# Reading the interface of a minibinder against a deazaflavin-dependent nitroreductase

The starting design is a 76-residue minibinder that lays two helices against a mostly helical face of its target, a deazaflavin-dependent nitroreductase from the Terrabacteria group. All structures and binding effects here are model predictions, not experimental findings.

Target sequence: MKRKQLRPPDVRLIKTFYALGLGPLIGRLILLLTTTGRKSGLPRVTALQYEEVDGAIYVGSSKGTRADWFQNLLASPRVTVRVKSRQFSGMAQPVTDPVLIADFLELRLQRHPRMIGMMLKSEGLPAAPSRAELETYAGRLALAIIRP

Starting binder: SEEDARKERMIDEALAYIQSLERRAKRELNAVKAASGGGADDDVDRANILYRLELLSQQRRILEAARAYLRRRRAQ

Predicted complex (target, then binder):
Amino acid sequence: MKRKQLRPPDVRLIKTFYALGLGPLIGRLILLLTTTGRKSGLPRVTALQYEEVDGAIYVGSSKGTRADWFQNLLASPRVTVRVKSRQFSGMAQPVTDPVLIADFLELRLQRHPRMIGMMLKSEGLPAAPSRAELETYAGRLALAIIRP
Amino acid sequence: SEEDARKERMIDEALAYIQSLERRAKRELNAVKAASGGGADDDVDRANILYRLELLSQQRRILEAARAYLRRRRAQ
Repeated sequence: MKRKQLRPPDVRLIKTFYALGLGPLIGRLILLLTTTGRKSGLPRVTALQYEEVDGAIYVGSSKGTRADWFQNLLASPRVTVRVKSRQFSGMAQPVTDPVLIADFLELRLQRHPRMIGMMLKSEGLPAAPSRAELETYAGRLALAIIRP
Repeated sequence: SEEDARKERMIDEALAYIQSLERRAKRELNAVKAASGGGADDDVDRANILYRLELLSQQRRILEAARAYLRRRRAQ
């Protein structure tokens, strides 16, 4: 049985939203992250869902540490974020601790219960999982915290 | 204005693209329903497609609102 992976936001479509001046609307959910390609040295733009807490930007990887954007920020932790009406350079802190990632998932559930409940169900979890179920799932994920 | 006309064309193109993605996702959903054995993997497959449709719907609604705004400005 083939398991379907979560599809990331279409970067070309999200770039179009930002080019139209619709960053304040689409940017409530999706930012553009620019990392330095670890092999090419060239900028790589990824569209990511995020949360903001006390000025820090939290982005999660459904592929865990294997996502190219995550590997890129491990090699070059200074990244650029375009979110809403802002663009800034920041330092990315990688996080693989399932406890901290589960805290992030609970925050996402609190802020977007319907959408995140659907996302969790698409990964084989109940829409309202126990904390233990979240920590187990979080073990497959990675998180980056980006501070200006 | 010229810029408003250009923005409306960009919106129309993005909406058409979103519609094509929605049609593909709906075809996938119908295929899962038609082939369903009722197992847990079929529930996960349906949830994946429904999540994609939800994200596309949010994006479509933003573009539709922007288009309505531009059309109202043109009528002034």

On the binder's first helix, Lys7, Met10 and Ile11 gather around target Leu20, Ile18 meets target Leu13, and Tyr17 hydrogen-bonds to target Asp10. On the second, Tyr51 nestles among target Leu6, Met115, Met118 and Met119 and hydrogen-bonds to target Gln49. Farther along, binder Gln59, Ile62, Leu63 and Ala66 cover a hydrophobic patch formed by target Phe17, Leu22, Leu25 and Ile26.

Each mutant carries one replacement in the incumbent, the best binder so far, and is compared with it.

## Glutamate in place of Asp41

Problem. What is the expected effect on binding of glutamate in place of Asp41?

Solution. It is expected to have essentially no effect. On the second helix, Asp41 rests against target Met1, whereas the longer glutamate only grazes target Arg3. Binder Val44 also picks up target Gly124, but the exchange brings no clear benefit, and Asp41 stays.

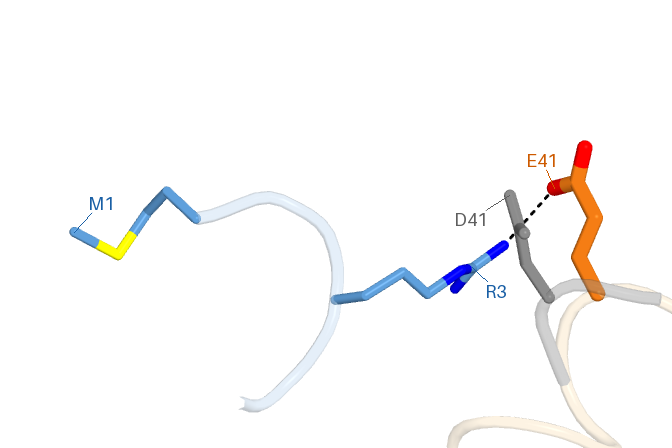
Glutamate (orange) in place of Asp41 (gray), with target Met1 and Arg3 (blue). Dashes in these pictures mark polar contacts in a single prediction; the text follows the consensus of the predictions, so the two can differ.

## Methionine in place of Glu54

Problem. Is methionine in place of Glu54 a gain, a loss or neutral for binding?

Solution. A large predicted gain. Glu54, on the second helix, forms a salt bridge with target Arg114 and touches Met118. Methionine gives up the bridge but lies against target Arg114, Met115 and Met118, while binder Val44 reaches target Ser122. A flexible nonpolar chain probably suits this methionine-rich surface better than a carboxylate, which is costly to shield from water. This mutant becomes the incumbent.

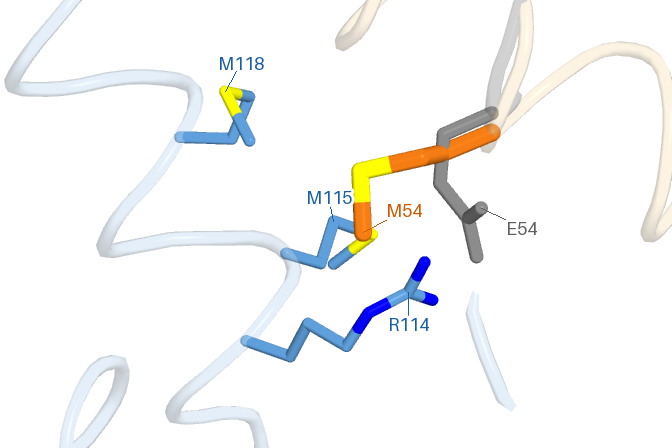
Methionine in place of Glu54, with target Arg114, Met115 and Met118.

## Glutamate in place of Gln59

Problem. Does binding survive glutamate in place of Gln59 intact?

Solution. No, predicted binding weakens sharply. Both side chains lean on target Phe17, so the contacts do not explain the drop. Placing a charge beside a hydrophobic patch may be costly in this particular design, but that is only an inference. Gln59 stays.

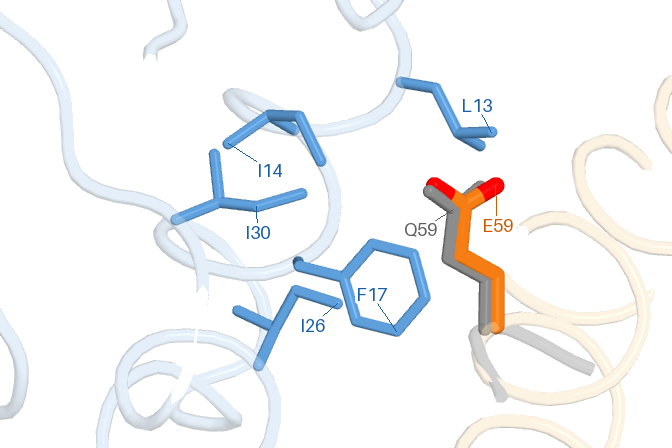
Glutamate in place of Gln59, with target Leu13, Ile14, Phe17, Ile26 and Ile30.

## Lysine in place of Leu50

Problem. How is lysine in place of Leu50 expected to affect binding?

Solution. Little change is expected. Either residue reaches from the second helix to target Met118, and lysine's hydrocarbon stem may stand in for leucine while its charged tip stays in water. Leu50 is retained.

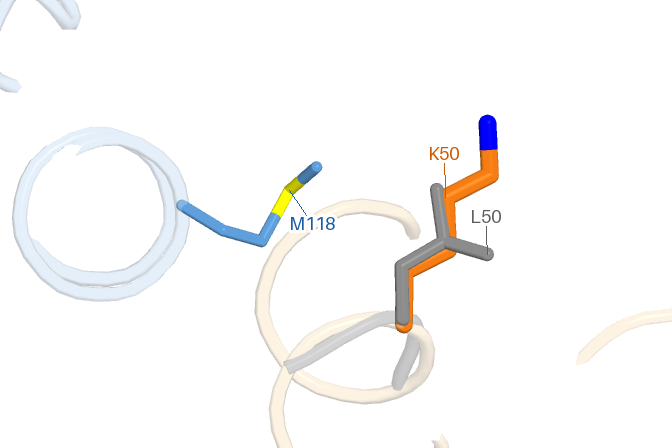
Lysine in place of Leu50, with target Met118.

## Arginine in place of Ala47

Problem. Label arginine in place of Ala47 as a gain, a loss or neutral.

Solution. A predicted loss. Like alanine, arginine sits against target Lys121 and Ser122. Binder Val44 loses target Ser122, though binder Tyr17 gains target Arg12. A positive charge next to the target's lysine is a plausible cause, and Ala47 stays.

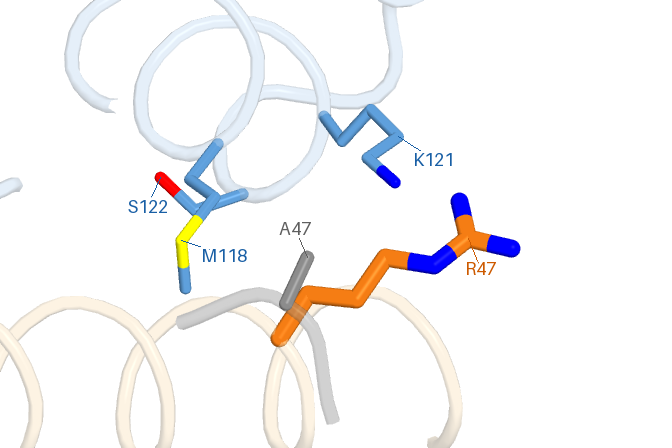
Arginine in place of Ala47, with target Met118, Lys121 and Ser122.

## Valine in place of Ile18

Problem. Does binding hold up with valine in place of Ile18?

Solution. Yes, and it is predicted to improve. This first-helix position touches target Leu13 before and after. Valine, one carbon smaller, may fit more comfortably, although the contacts reveal no clear cause. Val18 joins Met54 in the incumbent.

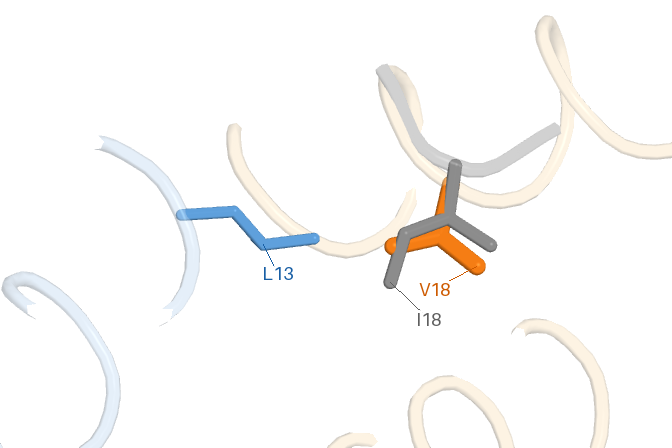
Valine in place of Ile18, with target Leu13.

## Methionine in place of Leu50

Problem. What should methionine in place of Leu50 do to binding?

Solution. It is expected to make little difference. Methionine keeps leucine's contact with target Met118 and adds no other, so one nonpolar chain seems to serve as well as another. Leu50 stays.

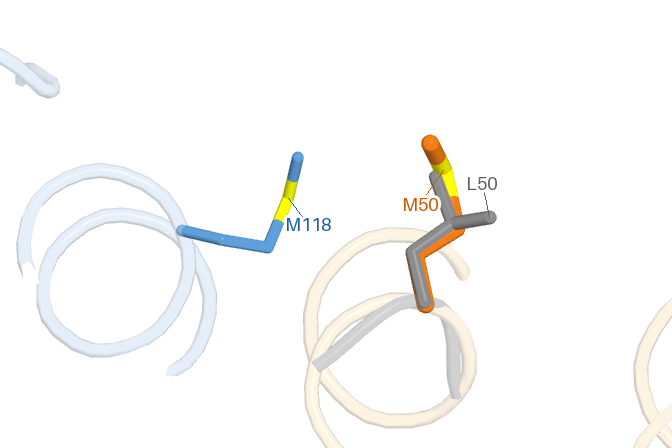
Methionine in place of Leu50, with target Met118.

## Glutamate in place of Met54

Problem. Does glutamate in place of Met54 count as a gain, a loss or neutral?

Solution. A predicted loss. Glutamate restores the salt bridge to target Arg114 and still touches Met115 and Met118, but binder Leu50 loses target Met118. The reversal supports the inference that nonpolar packing is worth more here than the charge pair. Met54 stays.

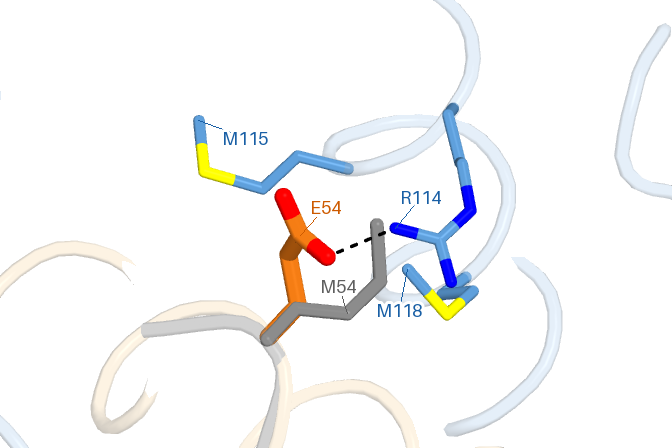
Glutamate in place of Met54, with target Arg114, Met115 and Met118.

## Alanine in place of Asp45

Problem. Does binding survive alanine in place of Asp45?

Solution. Yes, modelled binding is intact. Asp45, on the second helix, only brushes target Arg3, and alanine makes no lasting contact. There is apparently little to lose, and the incumbent stands.

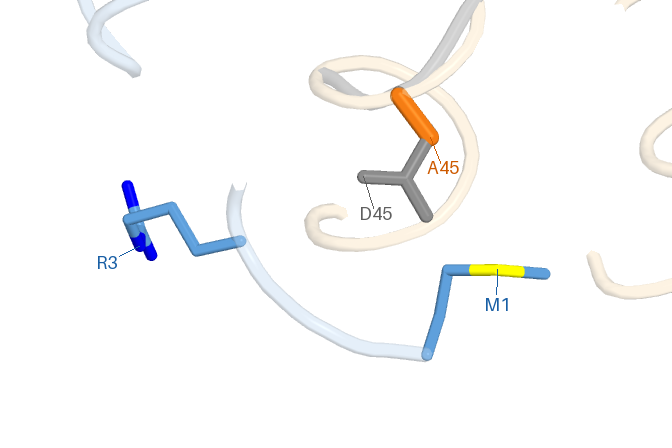
Alanine in place of Asp45, with target Met1 and Arg3.

## Arginine in place of Ala65

Problem. In brief, what is the expected effect of arginine in place of Ala65?

Solution. No appreciable effect on binding is expected. Neither residue steadily engages the target from this second-helix position, which probably explains the tolerance. Binder Val44 loses a contact with target Arg3 at no evident cost. Ala65 stays.

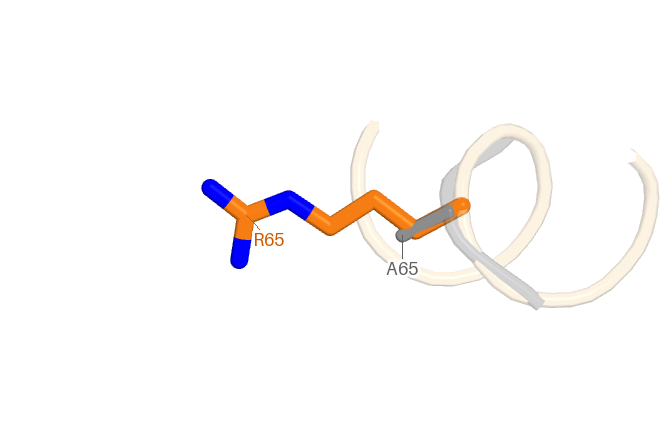
Arginine in place of Ala65, with no target residue close enough to be drawn.

## Phenylalanine in place of Gln58

Problem. Classify phenylalanine in place of Gln58 as a gain, a loss or neutral.

Solution. A predicted gain. Glutamine scarcely reaches target Leu29, whereas the aromatic ring settles against both Ile26 and Leu29. It probably extends the second helix's hydrophobic face over target side chains that glutamine leaves poorly covered. Phe58 is carried forward with Val18 and Met54.

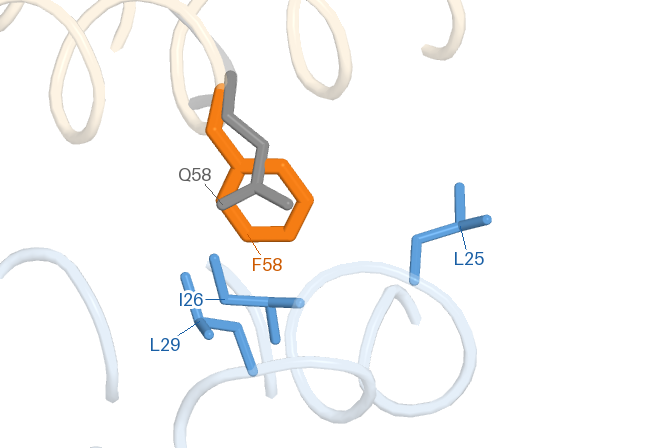
Phenylalanine in place of Gln58, with target Leu25, Ile26 and Leu29.

## Phenylalanine in place of Ala47

Problem. Is binding preserved with phenylalanine in place of Ala47?

Solution. Yes, it is predicted to stay about level. The ring keeps alanine's contacts with target Lys121 and Ser122. Elsewhere, binder Glu28 forms a salt bridge with target Lys4, and binder Asn48 touches that lysine and hydrogen-bonds to the backbone of target Gln5, without net benefit. Since bulk is tolerated, arginine's earlier setback more likely reflects charge. Ala47 stays.

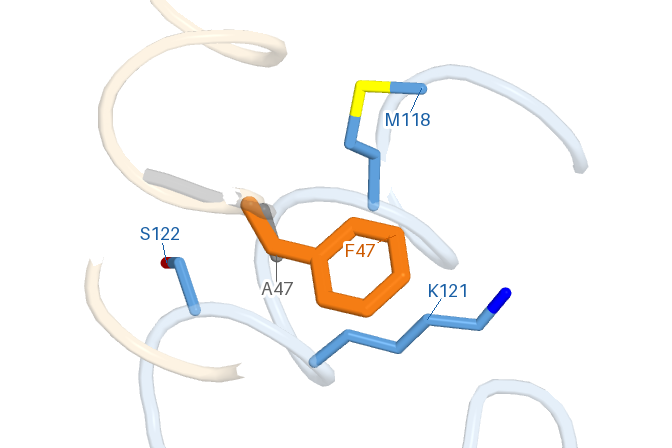
Phenylalanine in place of Ala47, with target Met118, Lys121 and Ser122.

## Glutamate in place of Gln59, alongside Val18 and Phe58

Problem. What effect is expected from glutamate in place of Gln59 in the present incumbent?

Solution. This time, binding is expected to be about unchanged. The contact with target Phe17 persists, while target Lys4 gains both a salt bridge with binder Glu28 and a like-charged neighbour in binder Arg52. The earlier penalty may depend on the surrounding sequence, though the contacts do not show how. Gln59 stays.

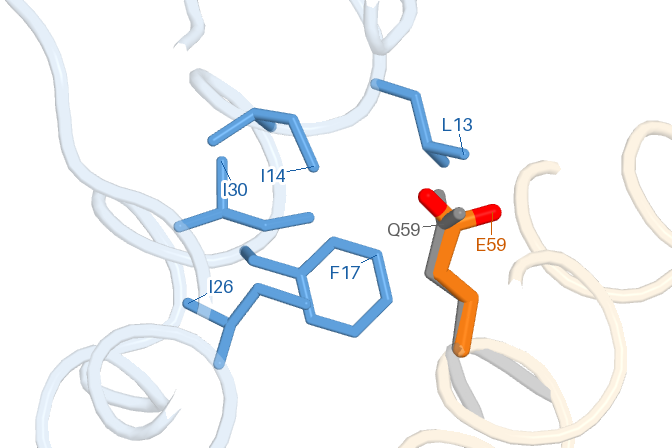
Glutamate in place of Gln59, with target Leu13, Ile14, Phe17, Ile26 and Ile30.

## Leucine in place of Ala66

Problem. Is leucine in place of Ala66 a gain, a loss or neutral?

Solution. A large predicted loss. Both residues meet target Leu22, so the extra bulk finds no new partner. Binder Glu28 and Arg52 again approach target Lys4, as they do harmlessly in the previous mutant. Leucine may crowd a spot where the helix lies close to the target, and Ala66 stays.

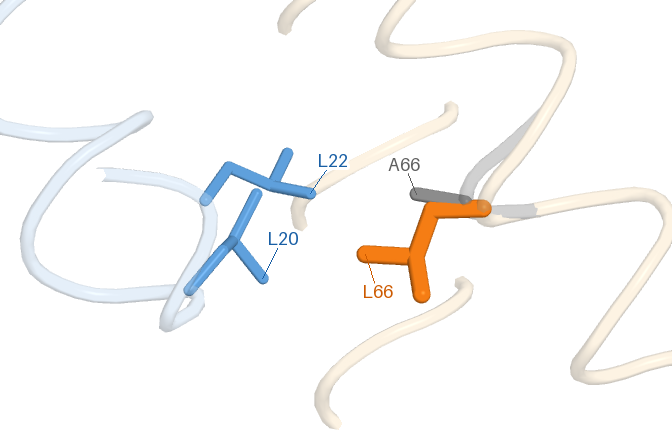
Leucine in place of Ala66, with target Leu20 and Leu22.

## Methionine in place of Gln59

Problem. Does binding remain intact with methionine in place of Gln59?

Solution. Yes, computed binding is much the same. Methionine keeps target Phe17 and adds Pro9 and Leu13. However, binder Tyr17 loses its hydrogen bond to target Asp10, and binder Tyr51 loses target Leu6. These changes may cancel, and Gln59 stays.

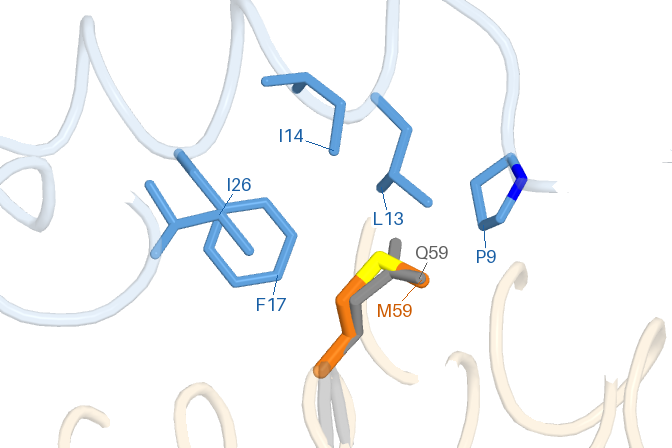
Methionine in place of Gln59, with target Pro9, Leu13, Ile14, Phe17 and Ile26.

## Tyrosine in place of Phe58

Problem. What is tyrosine in place of Phe58 expected to do to binding?

Solution. It is expected to have little effect. Tyrosine keeps the contacts with target Ile26 and Leu29 and adds a hydrogen bond to the backbone of target Leu25, while binder Arg52 nears the like-charged target Lys4. The ring seems to supply the benefit, perhaps because the new hydrogen bond merely replaces one to water. Phe58 stays.

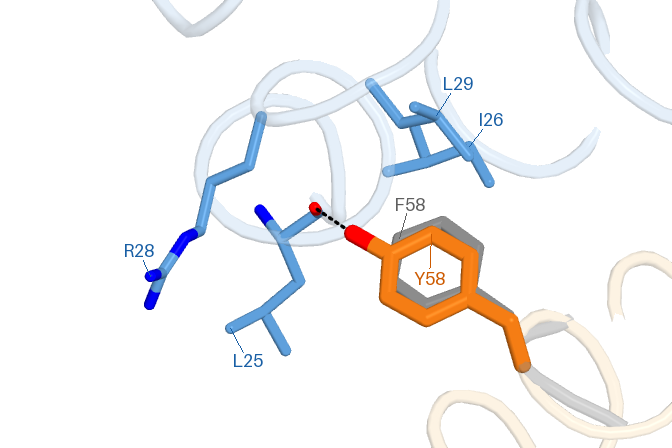
Tyrosine in place of Phe58, with target Leu25, Ile26, Arg28 and Leu29.

## What this target wants from a binder

The best design combines valine in place of Ile18, methionine in place of Glu54 and phenylalanine in place of Gln58. It is predicted to bind far better than the start, and its interface is modelled with confidence.

Final binder: SEEDARKERMIDEALAYVQSLERRAKRELNAVKAASGGGADDDVDRANILYRLMLLSFQRRILEAARAYLRRRRAQ

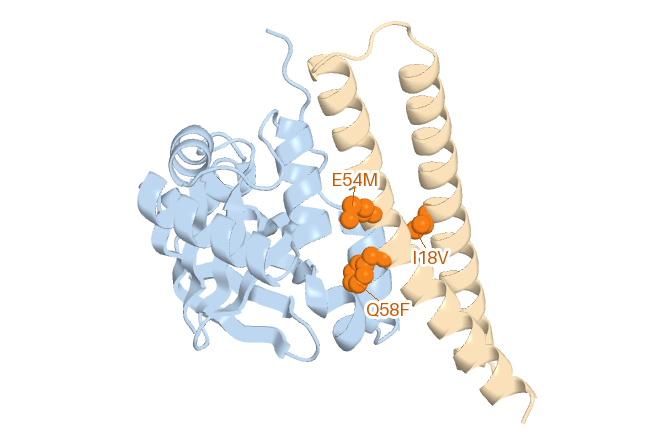
The final complex, with the target in pale blue, the binder in pale orange and the side chains that differ from the start as orange spheres.

The predictions favor a broad hydrophobic face. Binder Met10, Ile11, Tyr17, Tyr51, Leu55, Ile62 and Leu63 supply much of it, with both tyrosines adding hydrogen bonds, although no mutant tests these positions. The improvements come from methionine at binder position 54, against target Arg114, Met115 and Met118; an aromatic ring at 58, over target Ile26 and Leu29; and the compact valine at 18, beside target Leu13.

Binder positions 41, 45, 50 and 65 tolerate the replacements tried but gain nothing from them. Position 59 accepts glutamine or methionine beside target Phe17, while glutamate is a risk, very harmful in one setting and neutral in another. The predictions favor keeping a small residue at 66 against target Leu22, avoiding arginine at 47 beside target Lys121, and keeping the nonpolar chain at 54 even at the price of a salt bridge.